Side-chain changes in a minibinder for Nocardia ribonuclease VapC

The target is ribonuclease VapC from Nocardia: MDRAVGGSGVTVFLDTNVLVRHLTQDPPEMGKRATAFLAEAEELYLPDLILAETVYVLQSVYRVERPQVAALARVIIGSRNIISDDPALLIRTIDVYEHHRLSFADAYLVALAEADPGSSIASFDRGIDRVKSISRVEPVGFGSAD

The starting binder has 71 residues: QRYPMTEEEQKGIIKALEDFYKKLKDAEAAGDDDAAERAALTHKFMTNLLGWFAAQNELFARLFREALRRQ

Folding the sequences together gives this model.
């Protein structure tokens, strides 16, 4: 049985702290309100940046381990009332984040490049080389009148 | 756009919960209080979020309830 929050057809943008209050139940009253809101909402828009911030908070503030961060992120992306621009891109991002042990930002960049055949990623991060489906180019000095 | 999770994906989420519960129990058995405290917090986050998803999905609700019972 699904429950709808009023205002059919109105998009509500989801902020990181609503998810965090739900997860932590801290303070308890805000946790209760966040939980009820998430249960009742019809359509919540999840910007990619908000997912990135949520992953960062789970990992860096709450020290949640990478496999569990990945599981939590997949549940958020796959929740019935969550709308995102390209959820397949986000799922691939989480797969890369977990499997290749990259930051969310680097994993997101990898997923974008994978979707654009023949592209490359300019980066100093050699960790990106762990993903064999894409090409990394390391910036070199040019225009430096050698 | 929405991402309806497949049955296999839902089972994978449950396995992640079960694997993590095992880590929590192993940390407790080893007497590692700091590791056990961090694992308990993560377990709380997982049960809260998975509870939200379970309210939306009858198959997942059954899988989730069964997993919690085994803990």
């Amino acid at each position: 049985m699904d429950r709808a929050v009023g205002g059919s057809g109105v998009t509500v943008f989801l902020d990181t702290n609503v998810l965090v209050r739900h997860l932590t139940q801290d303070p308890p009253e805000m946790g209760k309100r966040a939980t009820a809101f998430l249960a009742e909402a019809e359509e919540l828009y999840l910007p990619d940046l908000i997912l990135a911030e949520t992953v960062y908070v789970l990992q860096s503030v709450y020290r949640v381990e990478r496999p569990q961060v990945a599981a939590l992120a997949r549940v958020i992306i796959g929740s019935r009332n969550i709308i995102s621009d390209d959820p397949a891109l986000l799922i691939r991002t989480i797969d890369v984040y977990e499997h290749h042990r990259l930051s969310f930002a680097d994993a997101y960049l990898v997923a974008l490049a994978e979707a654009d055949p023949g592209s490359s990623i300019a980066s100093f991060d050699r960790g990106i080389d762990r993903v064999k489906s894409i090409s990394r180019v390391e910036p070199v000095g040019f225009g430096s009148a050698d | 756009q929405r991402y309806p999770m497949t049955e296999e994906e839902q089972k994978g989420i449950i396995k992640a919960l079960e694997d993590f519960y095992k880590k929590l129990k192993d940390a407790e058995a080893a007497g590692d209080d700091d590791a056990a405290e961090r694992a308990a917090l993560t377990h709380k986050f997982m049960t809260n979020l998975l509870g939200w998803f379970a309210a939306q999905n009858e198959l997942f609700a059954r899988l989730f309830r069964e997993a919690l019972r085994r803990q």

The site is largely helical. Target Leu23, Leu72, Val75 and Ile76 form a nonpolar surface, with Tyr62, Glu65 and Gln68 toward one side and Leu38 and the loop from Ser79 to Asp85 toward the other. The binder meets it with two helices and an N-terminal loop.

All structures and binding effects here come from computation and would have to be confirmed by experiment. Each mutant is compared with the baseline, the best design so far.

What does Gln1Val do at the tip of the binder's N-terminal loop?

Result: It is predicted to be tolerated, and the baseline stays. Valine keeps the main-chain hydrogen bond with target Ser84 and the contact with Pro87, so neither appears to need glutamine.

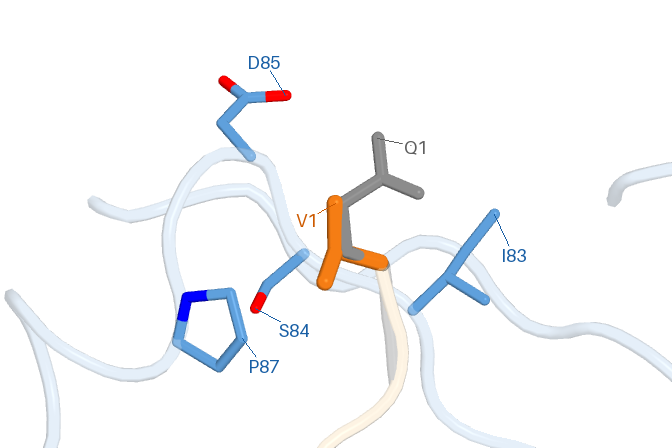
Gln1Val is shown with the old side chain in gray, the new one in orange, and target Ile83, Ser84, Asp85 and Pro87 in blue. Only one of the repeated predictions is pictured each time, with dashes for its possible hydrogen bonds; only those that persist from model to model count as bonds in the text.

How does Phe20Tyr fare in the binder's first helix?

Result: Predicted binding is about the same, so phenylalanine stays. Either ring rests against target Gln68, and the added hydroxyl finds no hydrogen-bond partner on the target.

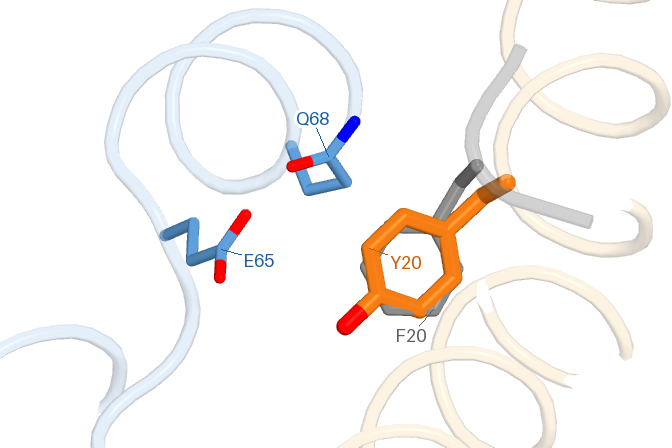
Phe20Tyr is shown beside target Glu65 and Gln68.

What follows from Tyr3Arg in the binder's loop?

Result: Predicted binding is weaker, and the change is dropped. Tyrosine lies against target Ile77, Gly78, Pro87 and Ile91, whereas arginine reaches only Pro87 and Ile91. A charged group may be poorly suited to this nonpolar patch.

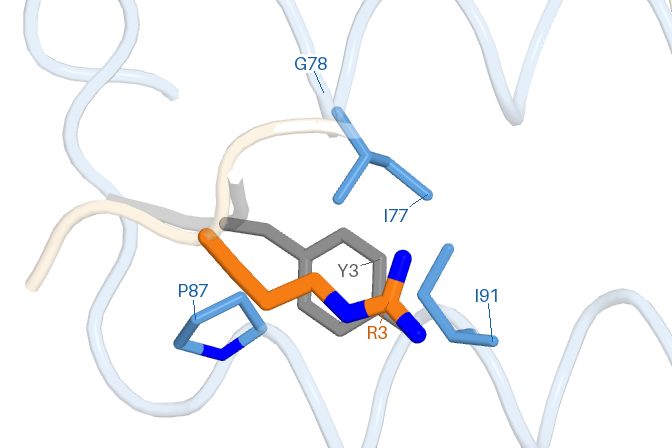
Tyr3Arg is shown with target Ile77, Gly78, Pro87 and Ile91.

What is the effect of Phe45Gln in the binder's second helix?

Result: This change is predicted to be severely damaging and is not kept. The ring touches target Leu23, Thr24, Leu58, Tyr62 and Val64, of which glutamine retains only Leu23 and Thr24. Binder Lys44 and Asn48 also lose their hydrogen bonds to target Thr24 and His22. Placing a polar amide among mostly nonpolar groups is probably costly.

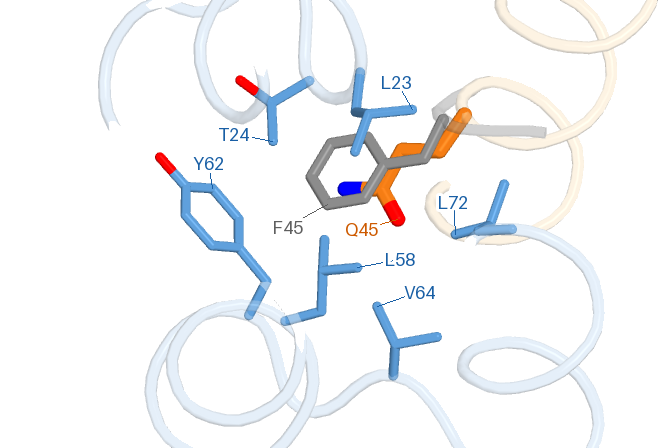
Phe45Gln is shown among target Leu23, Thr24, Leu58, Tyr62 and Val64.

One helical turn along, what does Leu49Tyr do?

Result: Predicted binding weakens, so leucine stays. Tyrosine keeps leucine's contacts with target Leu23, Leu72, Val75 and Ile76, adding a contact with His22 and a hydrogen bond to the Ile76 backbone. However, the bonds from binder Lys44 and Asn48 to target Thr24 and His22 disappear, suggesting that the larger ring displaces its neighbours.

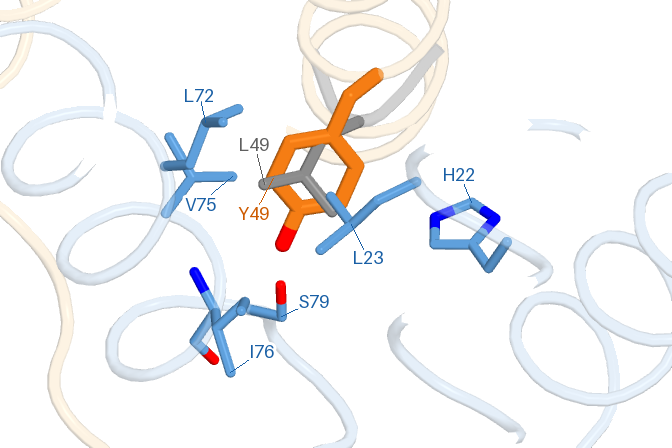
Leu49Tyr is shown with target His22, Leu23, Leu72, Val75 and Ile76.

How does Trp52Ile fare, farther along the same helix?

Result: It is predicted to be damaging and is set aside. Tryptophan touches target Leu38, Ser79 and Ile82 and hydrogen-bonds to the Leu38 backbone. Isoleucine cannot form that bond and sits against target His22, Thr35 and Leu38, apparently a poorer fit in this baseline.

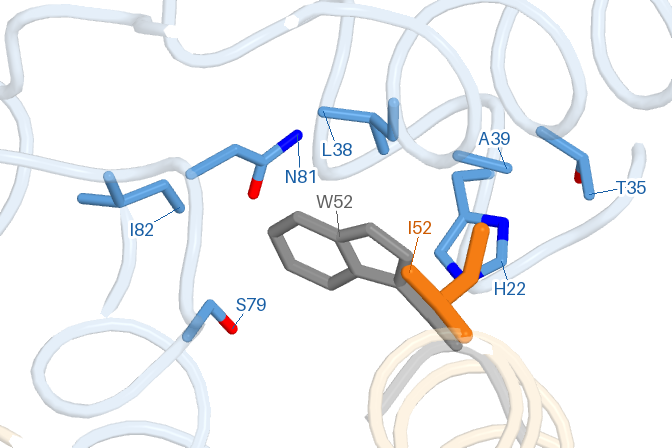
Trp52Ile is shown with target His22, Thr35, Leu38, Ser79 and Ile82.

What happens with Phe45Trp?

Result: The mutant has weaker predicted binding, leaving the baseline unchanged. Tryptophan gains a hydrogen bond to the backbone of target Thr24 but loses Leu58, and binder Lys44 and Asn48 again give up their bonds to target Thr24 and His22. The indole may be too bulky here.

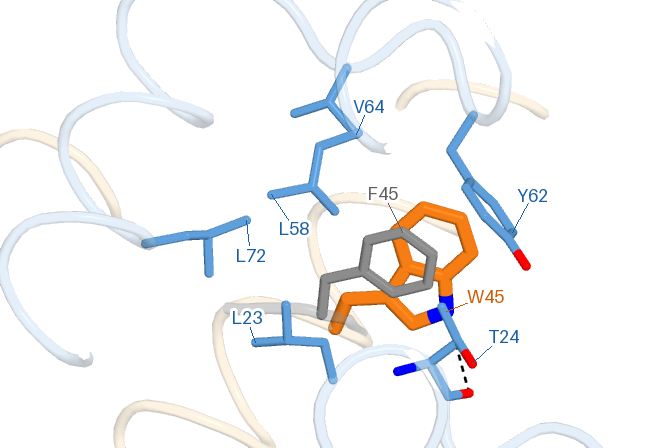
Phe45Trp is shown among target Leu23, Thr24, Leu58, Tyr62 and Val64.

Back in the binder's loop, what does Arg2Asn do?

Result: Predicted binding hardly moves, and arginine stays. The salt bridge to target Glu43 and the contact with Ile83 go, but asparagine hydrogen-bonds to the target backbone at Ile82 as well as Arg80, which may compensate.

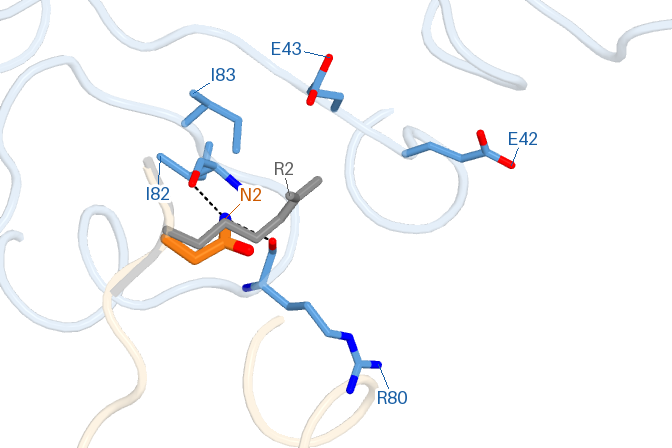
Arg2Asn is shown near target Glu43, Arg80, Ile82 and Ile83.

What happens with Phe45Ile?

Result: The change is predicted to be advantageous and enters the baseline. Isoleucine keeps target Leu23, Thr24 and Tyr62 while exchanging Leu58 and Val64 for Leu72. Its branched, nonpolar shape may seat better than a ring. The gain comes even though binder Asn48 loses its bond to target His22, and binder Trp52 loses its bond to target Leu38 and its contact with Ile82.

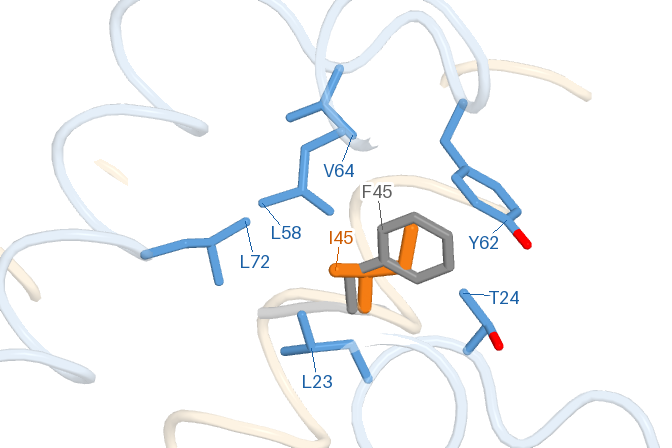
Phe45Ile is shown among target Leu23, Thr24, Leu58, Tyr62, Val64 and Leu72.

With Ile45 in the binder, how does Trp52Leu fare?

Result: Predicted binding is stronger, and leucine is carried forward. It keeps target His22 and Leu38 and trades Ser79 for Ala39, while binder Asn48 recovers its bond to target His22. Tryptophan already lacks its hydrogen bond in this baseline, so replacing it may cost less. Side-chain shape, the altered baseline or both could explain the contrast with Trp52Ile.

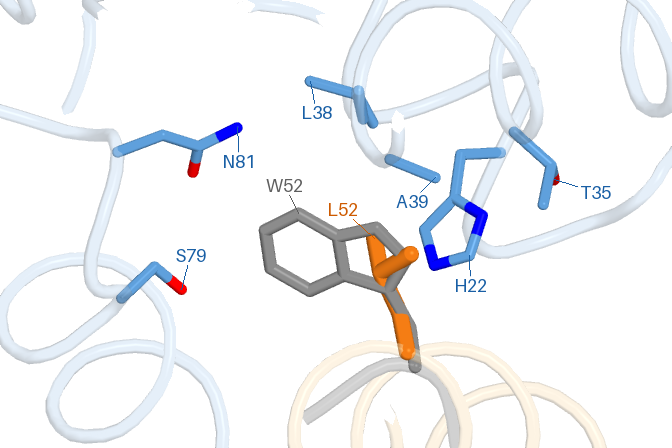
Trp52Leu is shown with target His22, Leu38, Ala39 and Ser79.

What is the effect of Leu50Phe in the second helix?

Result: It is predicted to be advantageous, giving a new baseline. Leucine only grazes target Val75, whereas phenylalanine settles against it. Better cover for this nonpolar side chain plausibly outweighs the lost contact between binder Ile13 and target Ala71.

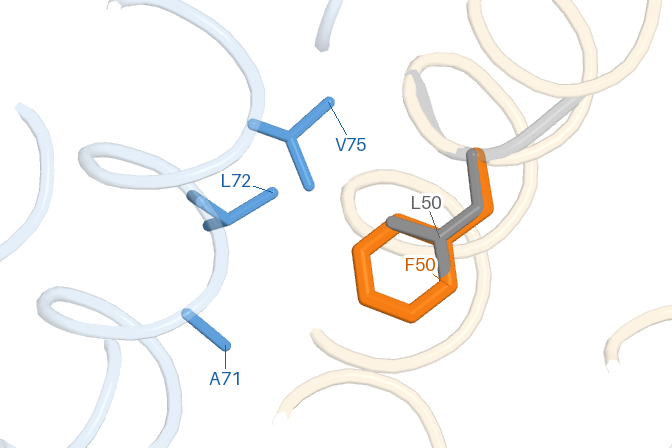
Leu50Phe is shown beside target Ala71, Leu72 and Val75.

What follows from Ile45Val?

Result: Predicted binding is weaker, so isoleucine remains. Valine, a carbon shorter, holds target Leu23 and Leu72 but no longer reaches Thr24 or Tyr62. No new contact appears elsewhere, and this uncompensated loss may explain the decline.

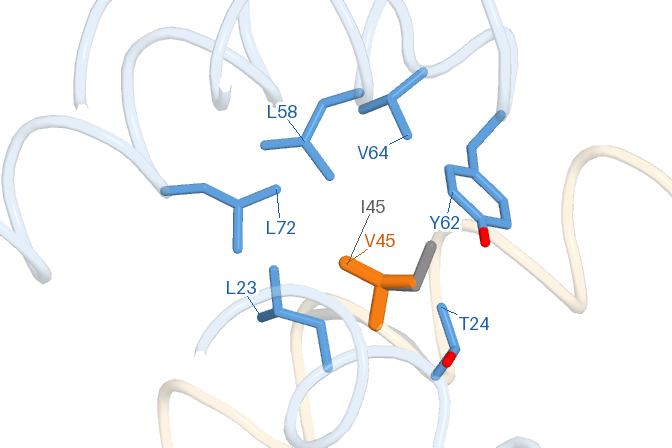
Ile45Val is shown with target Leu23, Thr24, Tyr62 and Leu72.

In the first helix, what does Phe20Asn do?

Result: Predicted binding strengthens, and asparagine joins the baseline. It touches target Gln68 just as the ring does, while binder Ile13, Lys23 and Arg38 gain contacts with target Ala71, Glu65 and Arg63, respectively. A small polar residue may suit this polar edge better than either aromatic ring and let its neighbours approach.

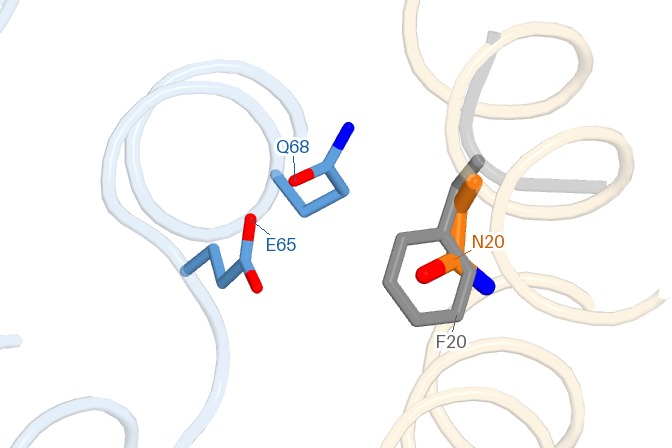
Phe20Asn is shown beside target Glu65 and Gln68.

How does the nearby Lys23Arg fare?

Result: It is predicted to be tolerated, without displacing the baseline. Both positively charged side chains lie against target Glu65 and form a salt bridge with it, so the chemistry is conserved.

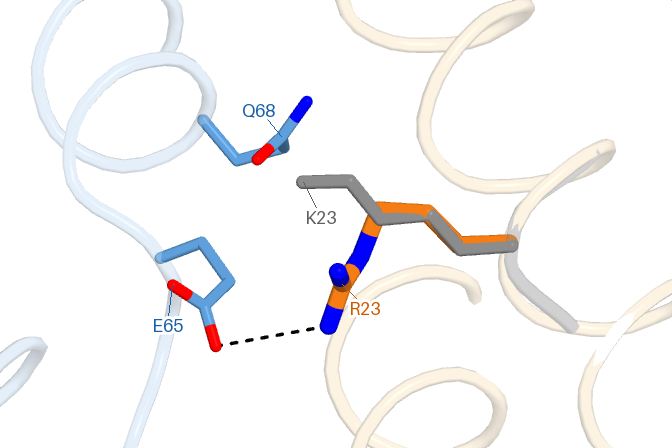
Lys23Arg is shown beside target Glu65 and Gln68.

What happens with Leu52Val?

Result: Predicted binding is essentially unchanged, and leucine stays. Valine keeps target Ala39 but loses His22 and Leu38. Meanwhile, binder Gln56 trades its contact with target Ser79 for a hydrogen bond to Asn81, possibly offsetting the loss.

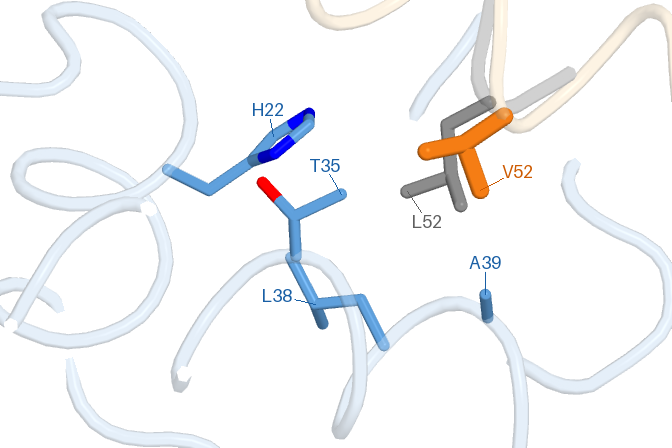
Leu52Val is shown with target His22, Thr35, Leu38 and Ala39.

What is the effect of Tyr3Asn in the loop?

Result: The change is predicted to be tolerated but is not adopted. Asparagine gives up target Pro87 and Ile91 and finds no lasting partner. Binder Gln1 also releases target Ser84 and Pro87, and binder Arg2 loses its salt bridge to target Glu43. These loop contacts seem to contribute little, so the Tyr3Arg penalty may reflect arginine itself or the earlier baseline.

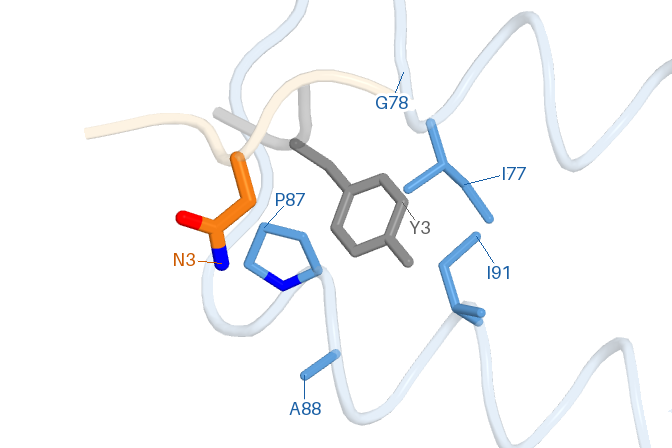
Tyr3Asn is shown with target Ile77, Gly78, Pro87 and Ile91.

In the second helix, what does Asn48Ser do?

Result: Predicted binding stays level, and the baseline keeps asparagine. Serine preserves the backbone hydrogen bond with target His22 and the contact with Leu23. The hydrogen bond to the Leu23 backbone is lost and appears dispensable.

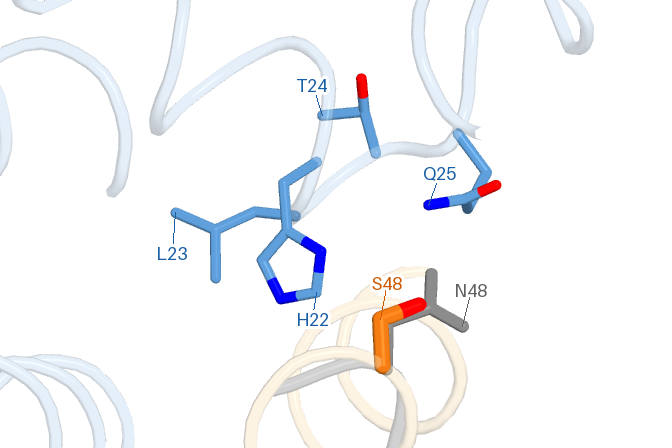
Asn48Ser is shown beside target His22, Leu23, Thr24 and Gln25.

What follows from Gln1Gly?

Result: Removing the side chain is predicted to be tolerated, and the baseline stands. The contact with target Pro87 disappears, but the hydrogen bond with Ser84 survives, as it uses only main-chain atoms.

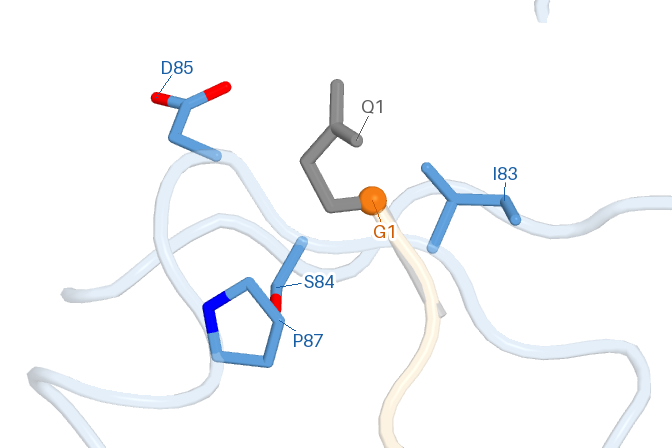
Gln1Gly is shown near target Ile83, Ser84, Asp85 and Pro87.

How does Ile45Ala fare?

Result: Predicted binding is about the same, and isoleucine is retained. In this baseline isoleucine touches target Leu23, Thr24, Leu58, Tyr62 and Leu72, while alanine reaches only Leu23. Binder Thr42 and Lys44 gain contacts with target Val64 and Gln25, and binder Leu49 gains a backbone hydrogen bond with target His22. These may supply compensation that Ile45Val lacks, although the baselines differ and the contacts do not fully explain the contrast.

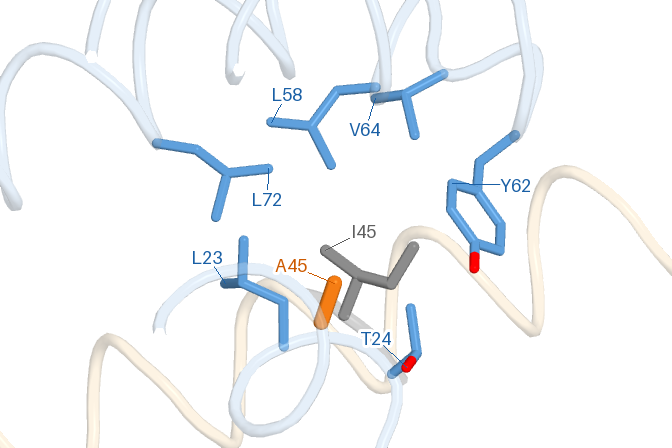
Ile45Ala is shown among target Leu23, Thr24, Leu58, Tyr62, Val64 and Leu72.

The best design overall carries Phe45Ile, Trp52Leu, Leu50Phe and Phe20Asn, and its predicted binding is far stronger than that of the starting binder, with a confidently modelled interface.

Its sequence is: QRYPMTEEEQKGIIKALEDNYKKLKDAEAAGDDDAAERAALTHKIMTNLFGLFAAQNELFARLFREALRRQ

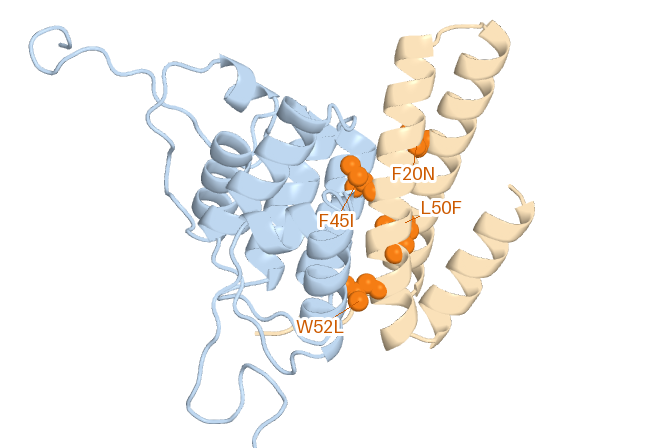
The whole final complex is shown with the target in pale blue, the binder in pale orange and the side chains that differ from the start as orange spheres.

For this target, the predictions favor a nonpolar face on the binder's second helix, with Ile45 and Leu49 against target Leu23 and Leu72, binder Phe50 over target Val75, and binder Leu52 beside target His22, Leu38 and Ala39. Fit seems to matter more than size. Alanine can stand in at position 45 although valine falls short, and valine can stand in at 52. The predictions argue against aromatic rings and especially glutamine at 45, against tyrosine at 49, and against isoleucine at 52, at least alongside binder Phe45.

At the polar edge, they favor asparagine over an aromatic ring at binder position 20, next to target Gln68, and accept either lysine or arginine at 23, opposite target Glu65. Binder position 48 takes asparagine or serine. The N-terminal loop is predicted to be forgiving, apart from arginine at position 3.